Minibinder design against a Psychrobacter AsnC/Lrp ligand binding domain-containing transcription regulator

Target, from Psychrobacter sp. KH172YL61: MIKQYTALLNQEALGFGLTIIANIEVESEKIHELDATRQDFENCPFVQQCYYVTGEWDFVLIFAVKSMDQYNDLTRELFFQNPNIKRFKTLVTMSKAKIGVGLAL

Starting binder, 73 residues: SPYLSDKEIEKIKKRIENALIEYGVDDPEEIRGMFLSRVFEYVFSNKDTEQLDDYFEKNLPEFIEEYLKRKNQ

This is the structural model for those sequences.
């Protein structure tokens, strides 16, 4: 069963050679504040994936960017300007051992 | 404000680049940006920049050594 057709782009060929993981802790998990924070992440085109997670962090973001300068500028917009962000931790990928979108059927 | 101005950020970038050049790092731009992200985390968490010089003295050499170790693996 095919739900949709999609094309996988070569991110490196398009100049998006950096994948960055950002772990986010929020100040408030009240529903409206949490939803506003989630929407800010979803509305950022450079945030390729956004997960609401268990554990000590609240969100895990996957950024696809062209440079570290681009990422750092985004953190000023997304994290420094958002009063609901308590802390963030940046993890820069040094290599991508496996990237899968398929299912093991 | 505890946050960094554009002028302060450019000074910080140059400071990081000079240290990387002294260590002989081949491609300092990306590594500069990696450490700058650590500086942003620090400034964000502390809401001030008063101890930024101490932060650099403690953390920048260790960061460069860690990076070089991982790159050589």
């Amino acid at each position: 069963m095919i739900k949709q057709y999609t094309a996988l782009l070569n991110q490196e060929a398009l100049g998006f050679g950096l994948t960055i993981i950002a772990n986010i802790e929020v100040e408030s998990e009240k529903i409206h504040e949490l939803d506003a924070t989630r929407q800010d992440f979803e509305n950022c085109p450079f945030v390729q994936q956004c997960y609401y997670v268990t554990g000590e962090w609240d969100f895990v973001l996957i950024f696809a960017v062209k440079s570290m300068d681009q990422y750092n500028d985004l953190t000023r917009e997304l994290f420094f300007q958002n009063p609901n962000i308590k802390r963030f931790k940046t993890l820069v990928t040094m290599s991508k051992a496996k990237i899968g979108v398929g299912l093991a059927l | 404000s505890p946050y960094l101005s554009d002028k302060e950020i450019e000074k910080i970038k140059k400071r990081i680049e000079n240290a990387l050049i002294e260590y002989g790092v081949d491609d300092p731009e990306e590594i500069r940006g990696m450490f700058l992200s650590r500086v942003f985390e620090y400034v964000f968490s502390n809401k001030d920049t008063e101890q930024l010089d101490d932060y650099f003295e403690k953390n920048l050499p260790e960061f460069i050594e860690e990076y070089l170790k991982r790159k050589n693996q």

The site spanned a helical stretch of the target (Met68 to Phe80) and a neighbouring strand (Lys86 to Val92). The binder's second helix supplied most contacts, with others from its N-terminal loop and its first and third helices. All structures and outcomes here were computed, not measured. Each trial edited the best design so far, called the template.

1. Predicted binding with Pro2Asn/Gly33Asp/Glu41Ser/Phe44Leu worsened. Asp33 put a negative charge near target Asp69, Ser41 lost the salt bridge to target Lys89 and hydrogen bonds to Thr90, and Leu44 no longer reached target Arg87. Binder position 2 made no steady contact either way. No single edit could be blamed.

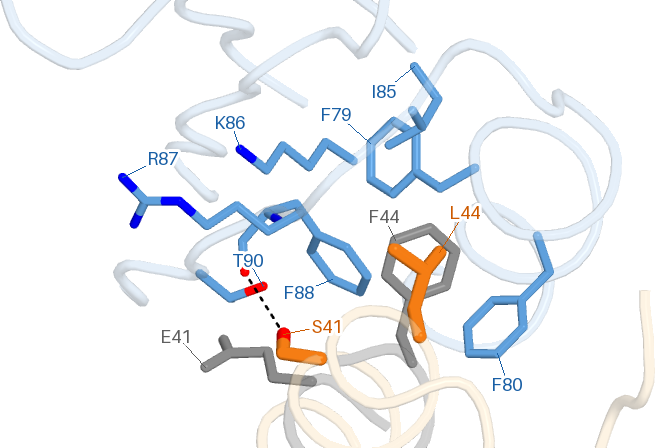
Phe44Leu and Glu41Ser near target Phe80, Phe88 and Thr90, with old side chains gray, new ones orange and target residues blue. Only one of the repeated predictions is pictured each time, with dashes for its possible hydrogen bonds; the text follows the consensus of the predictions, so the two can differ.

2. The Arg32Ala/Ser37Gly/Glu41Gln/Phe44Ala binder was predicted to bind far more weakly than the template. It could not be placed reliably. The edits removed the charges paired with target Asp69 and Lys89 and the ring lying against target Phe79, Phe80 and Phe88, probably too much to lose together.

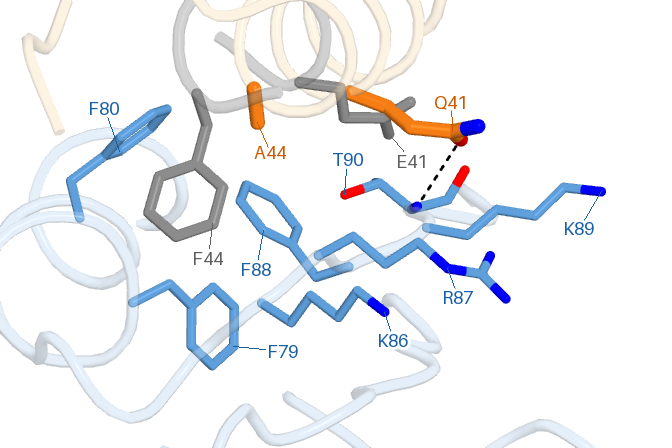
Phe44Ala and Glu41Gln near target Phe79, Phe80, Phe88 and Lys89.

3. With Glu30Leu installed, the design was a superior binder in the prediction and became the template. On the second helix, Glu30 had only grazed target Leu18 and Met68, whereas leucine settled against Leu18. A nonpolar side chain plausibly suited this greasy patch better than a carboxylate.

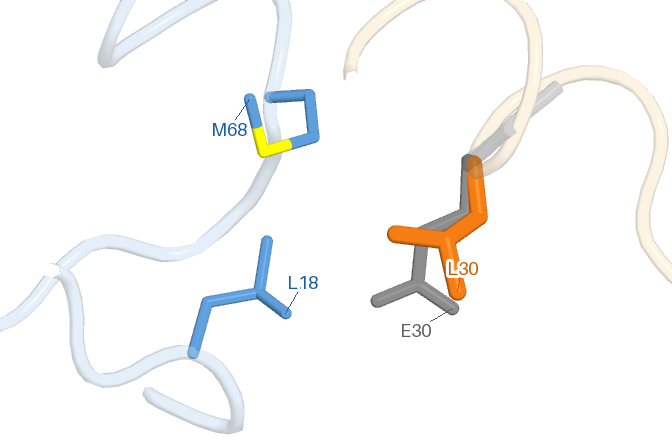
Glu30Leu beside target Leu18 and Met68.

4. For Gly33Leu/Met34Ile/Leu36Ile/Ser37Gly, the computed verdict was a greatly impaired binder. No dependable binding mode emerged. The original residues had met target Met68, Asn72, Thr90 and Val92. Bulk at position 33 may have obstructed that fit, and isoleucine and glycine tend to support a helix less well than the residues they replaced.

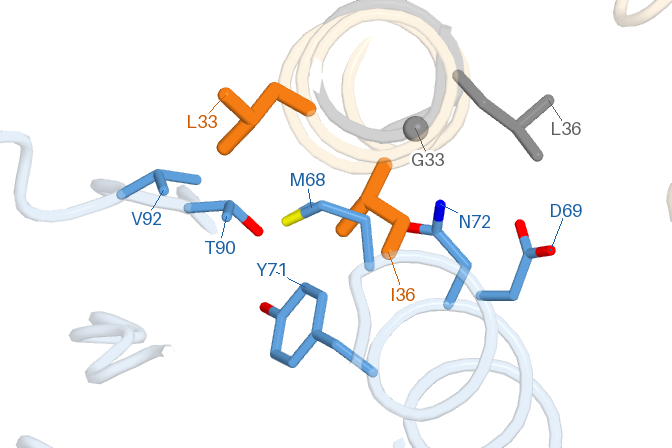
Leu36Ile and Gly33Leu near target Met68 and Asn72, with the variant overlaid on the earlier design's pose.

5. What Ser1Glu/Leu30Ile/Arg32Lys/Glu41Asp did to predicted binding was weaken it severely. The binder's placement became uncertain. Lys32 and Asp41 kept their predecessors' charges but were shorter, so they may have fallen short of target Asp69 and Lys89, though neither edit was tested alone.

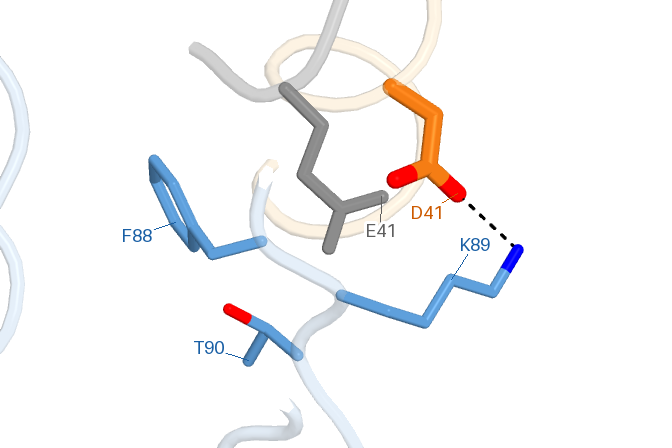
Glu41Asp beside target Phe88, Lys89 and Thr90.

6. Modelled binding with Glu41Tyr worsened sharply. Tyrosine still lay against target Phe88 and Lys89, but the salt bridge to Lys89 and the hydrogen bonds to target Thr90 disappeared. Packing alone apparently could not replace the carboxylate's polar grip on the strand.

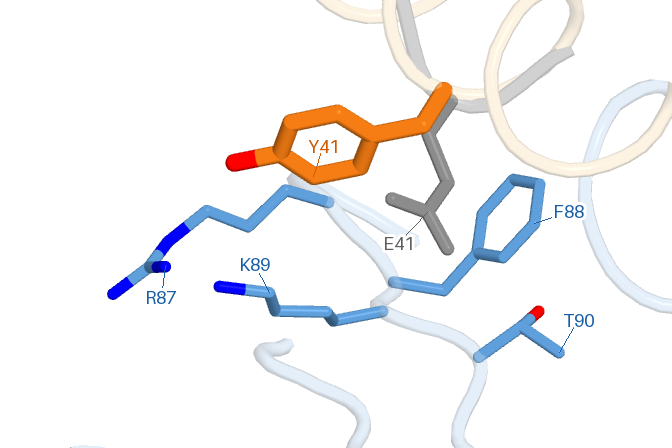
Glu41Tyr beside target Arg87 to Thr90.

7. The Ser37Ala binder was expected to bind about as strongly as the template, which was kept. Both small side chains rested on target Thr90, suggesting that the serine hydroxyl contributed little.

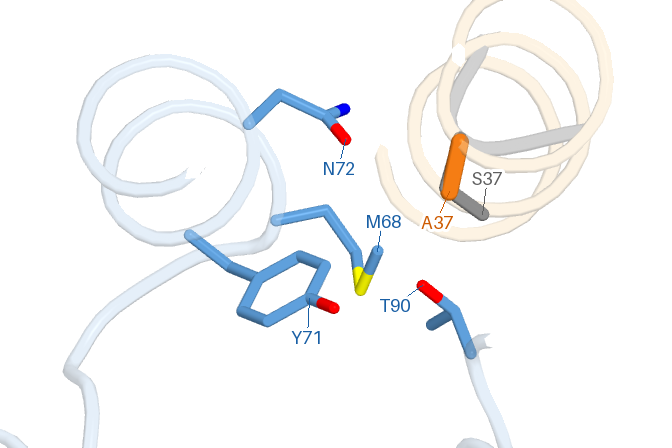
Ser37Ala among target Met68, Tyr71, Asn72 and Thr90.

8. With Leu36Ala installed, the design was modelled as a far inferior binder. Leucine had fitted against target Asn72, which alanine scarcely reached. Binder Leu30 and Phe44 also lost contact with target Leu18 and Lys86, respectively, while binder Leu4 gained a backbone hydrogen bond to target Arg76. Leu36 may therefore have helped seat the whole helix.

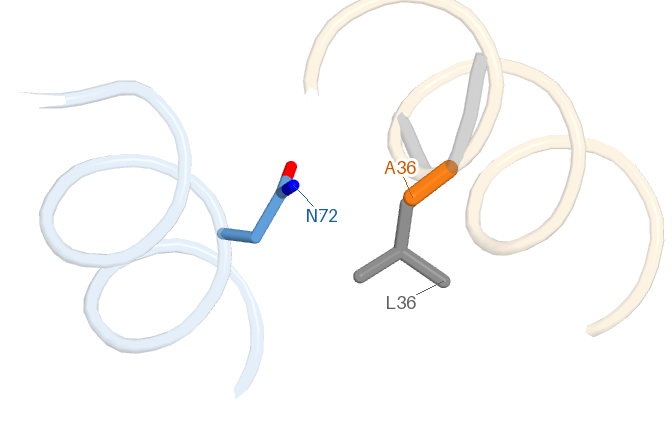
Leu36Ala beside target Asn72.

9. For Leu4Arg/Lys13Ala/Phe40Tyr/Phe44Gln, the predicted verdict was a severely impaired binder. The complex was too uncertain to interpret. Possible causes included removing the lysine paired with target Asp69 and making positions 40 and 44 more polar beside target Phe80.

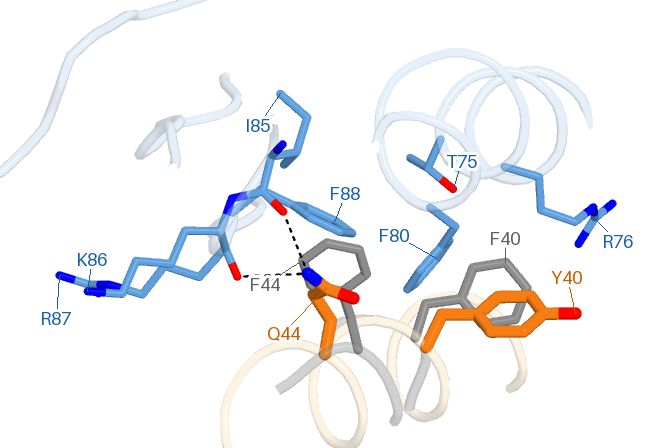
Phe44Gln and Phe40Tyr near target Arg76, Phe80 and Phe88.

10. What Ser37Ala/Arg38Lys/Phe44Leu/Ser45Glu did to computed binding was strengthen it, and all four edits entered the template. Glu45 lay against target Arg87, where serine had made no steady contact, and Lys38 brushed target Lys89. Leu44 kept the phenylalanine's partners except Arg87, and Ala37 stayed on target Thr90. Binder Leu30 eased off target Leu18, and binder Glu41 lost its hydrogen bond to the Thr90 side chain but kept the backbone one. An acid beside Arg87 may have helped, but its effect was not isolated.

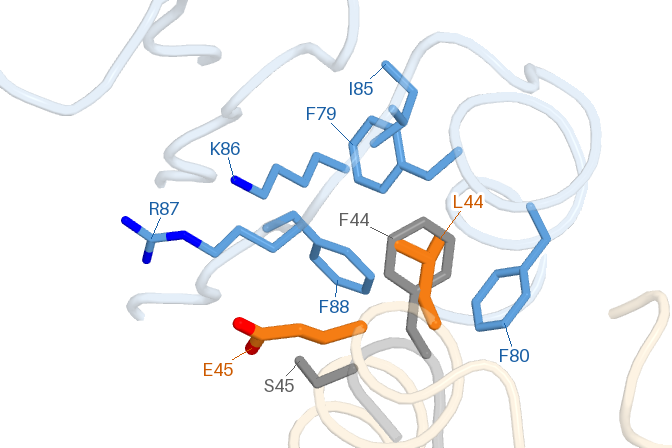
Phe44Leu and Ser45Glu near target Phe79, Phe80, Arg87 and Phe88.

11. Predicted binding with Gly33Val worsened greatly. The binder had no trustworthy position on the target. Glycine had made a backbone hydrogen bond to target Asn72, and such a close approach probably left little room for a side chain, consistent with the poorer variants carrying aspartate or leucine there.

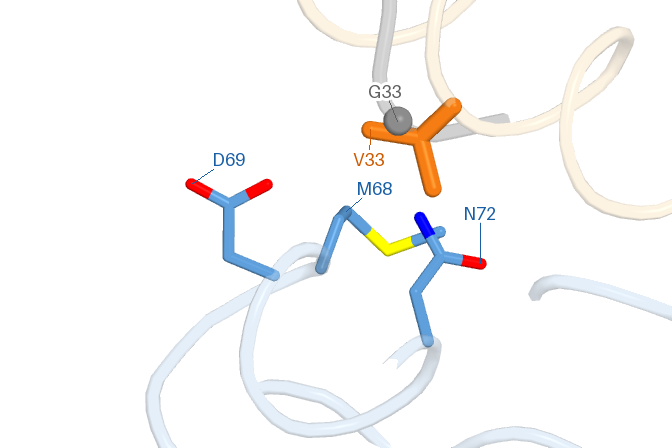
Gly33Val near target Met68, Asp69 and Asn72.

12. The Glu45Trp binder was computed to bind about as strongly as the template and was not adopted. Tryptophan covered target Lys86 as well as Arg87, while binder Leu44 lost contact with target Phe79 and Ile85. These changes may have cancelled, and a negative charge at position 45 appeared dispensable.

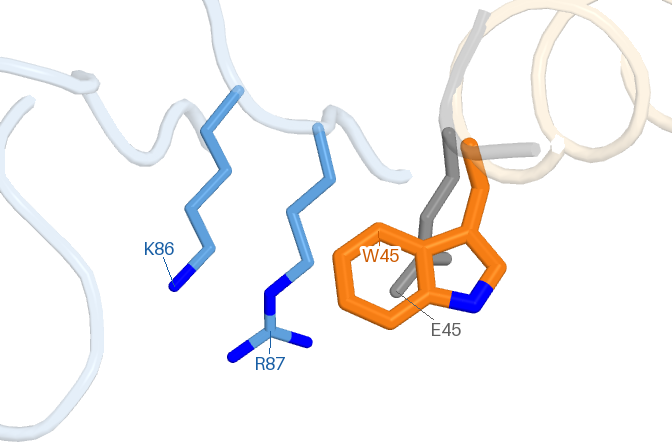
Glu45Trp beside target Lys86 and Arg87.

13. With Tyr3Met installed, the prediction was a roughly equivalent binder, so the template stood. Methionine took over this loop residue's contact with target Phe80, which seemingly did not require an aromatic partner here.

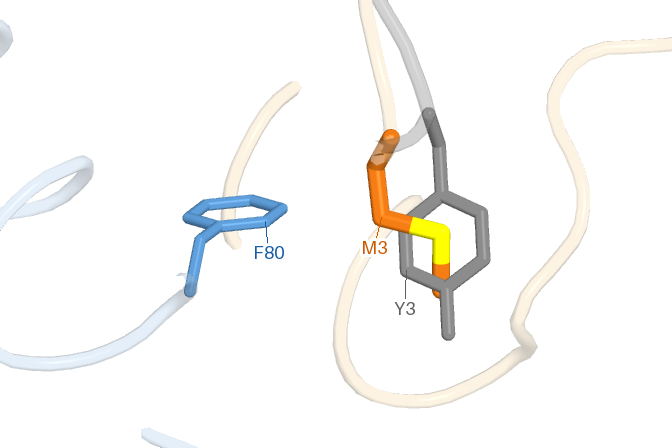
Tyr3Met beside target Phe80.

14. For Ser1Val/Glu45Arg/Lys47Glu/Tyr67Ile, the modelled verdict was a heavily impaired binder. Val1 lost contact with target Phe80, Ile67 on the third helix lost target Met94, and Glu47 gave up a faint contact with target Glu27. Arg45 only skimmed target Arg87, perhaps through charge repulsion, and binder Leu44 left target Phe79 and Ile85. The individual costs could not be separated.

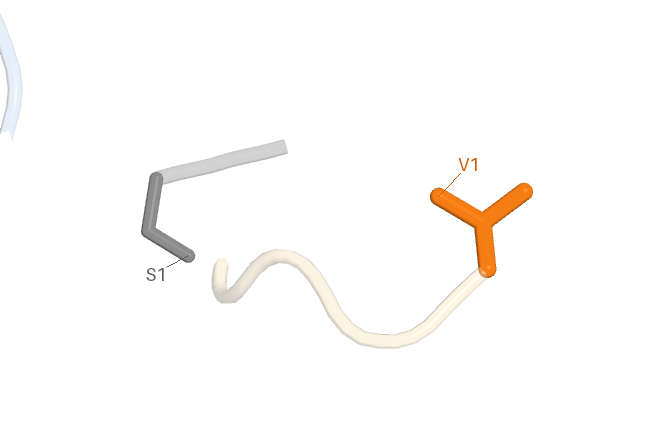
Ser1Val, with the old binder overlaid on the new pose and no target residue near enough to draw.

15. What Leu30Tyr did to predicted binding was weaken it. Leucine had lightly touched target Leu18 and Met68 in this template, while tyrosine pressed against Met68. The contacts did not explain the decline.

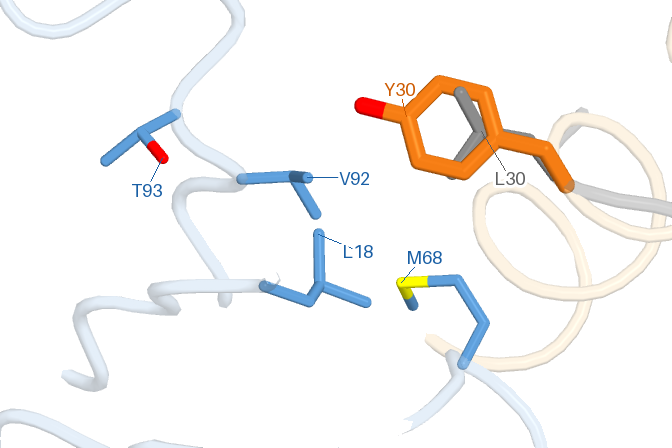
Leu30Tyr near target Leu18, Met68 and Val92.

16. Computed binding with Glu41Tyr, now on the newer template, worsened greatly. Contact with target Phe88 and Lys89 persisted, but the hydrogen bond to the target's Thr90 backbone was lost. Binder Ser1 also left target Phe80, and binder Leu44 left target Phe79 and Ile85. Since this template already lacked the Lys89 salt bridge, the backbone hydrogen bond was the likelier common cause in both tyrosine trials.

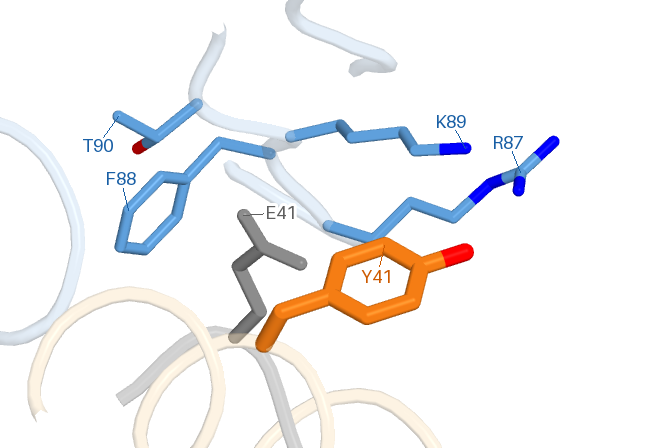
Glu41Tyr near target Phe88, Lys89 and Thr90.

17. The Lys38Arg/Leu44Lys/Glu45Gln/Lys47Gln binder was predicted to bind more weakly than the template. Lys44 formed hydrogen bonds to the backbone of target Phe79, Asn82 and Ile85, but placing a charge among nonpolar residues may have cost more than they returned. Gln45 stayed on target Arg87, while positions 38 and 47 lost marginal contacts with target Lys89 and Glu27.

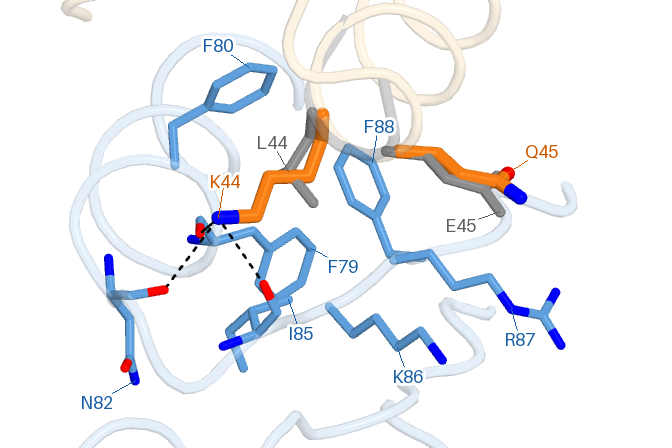
Leu44Lys and Glu45Gln near target Phe79, Asn82, Ile85 and Arg87.

The best design came from trial 10. It carried Glu30Leu/Ser37Ala/Arg38Lys/Phe44Leu/Ser45Glu and was predicted to bind far better than the start, with a confidently modelled interface.

Final binder: SPYLSDKEIEKIKKRIENALIEYGVDDPELIRGMFLAKVFEYVLENKDTEQLDDYFEKNLPEFIEEYLKRKNQ

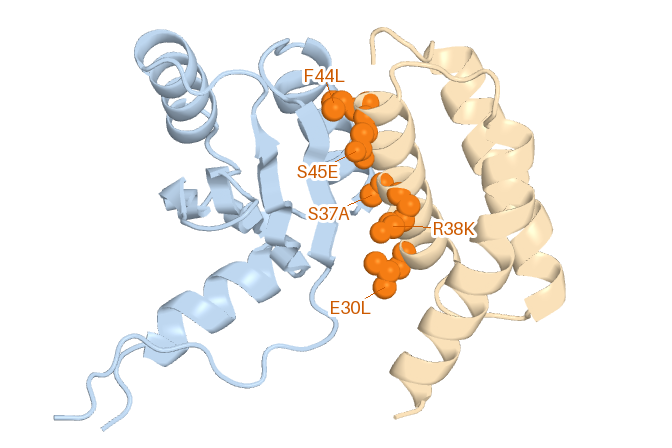
The final complex, with the target pale blue, the binder pale orange and side chains changed from the start as orange spheres.

The predictions favored a binder helix lying close against the target's helix and strand. Single edits gave the clearest support for glycine at 33 and leucine at 36, both beside target Asn72, and for glutamate at 41, bonded to the target's Thr90 backbone. At binder position 30, leucine was preferred to glutamate or tyrosine. Serine or alanine served at 37, tyrosine or methionine at 3, and glutamate or tryptophan at 45.

With less certainty, the combined edits favored nonpolar side chains at 40 and 44 against the target's phenylalanines, arginine at 32 opposite target Asp69, and tyrosine at 67 on target Met94. The predictions argued against adding bulk at 33, trimming 36 or replacing the glutamate at 41, and more tentatively against polar residues at 44 and like charges beside target Asp69 or Arg87.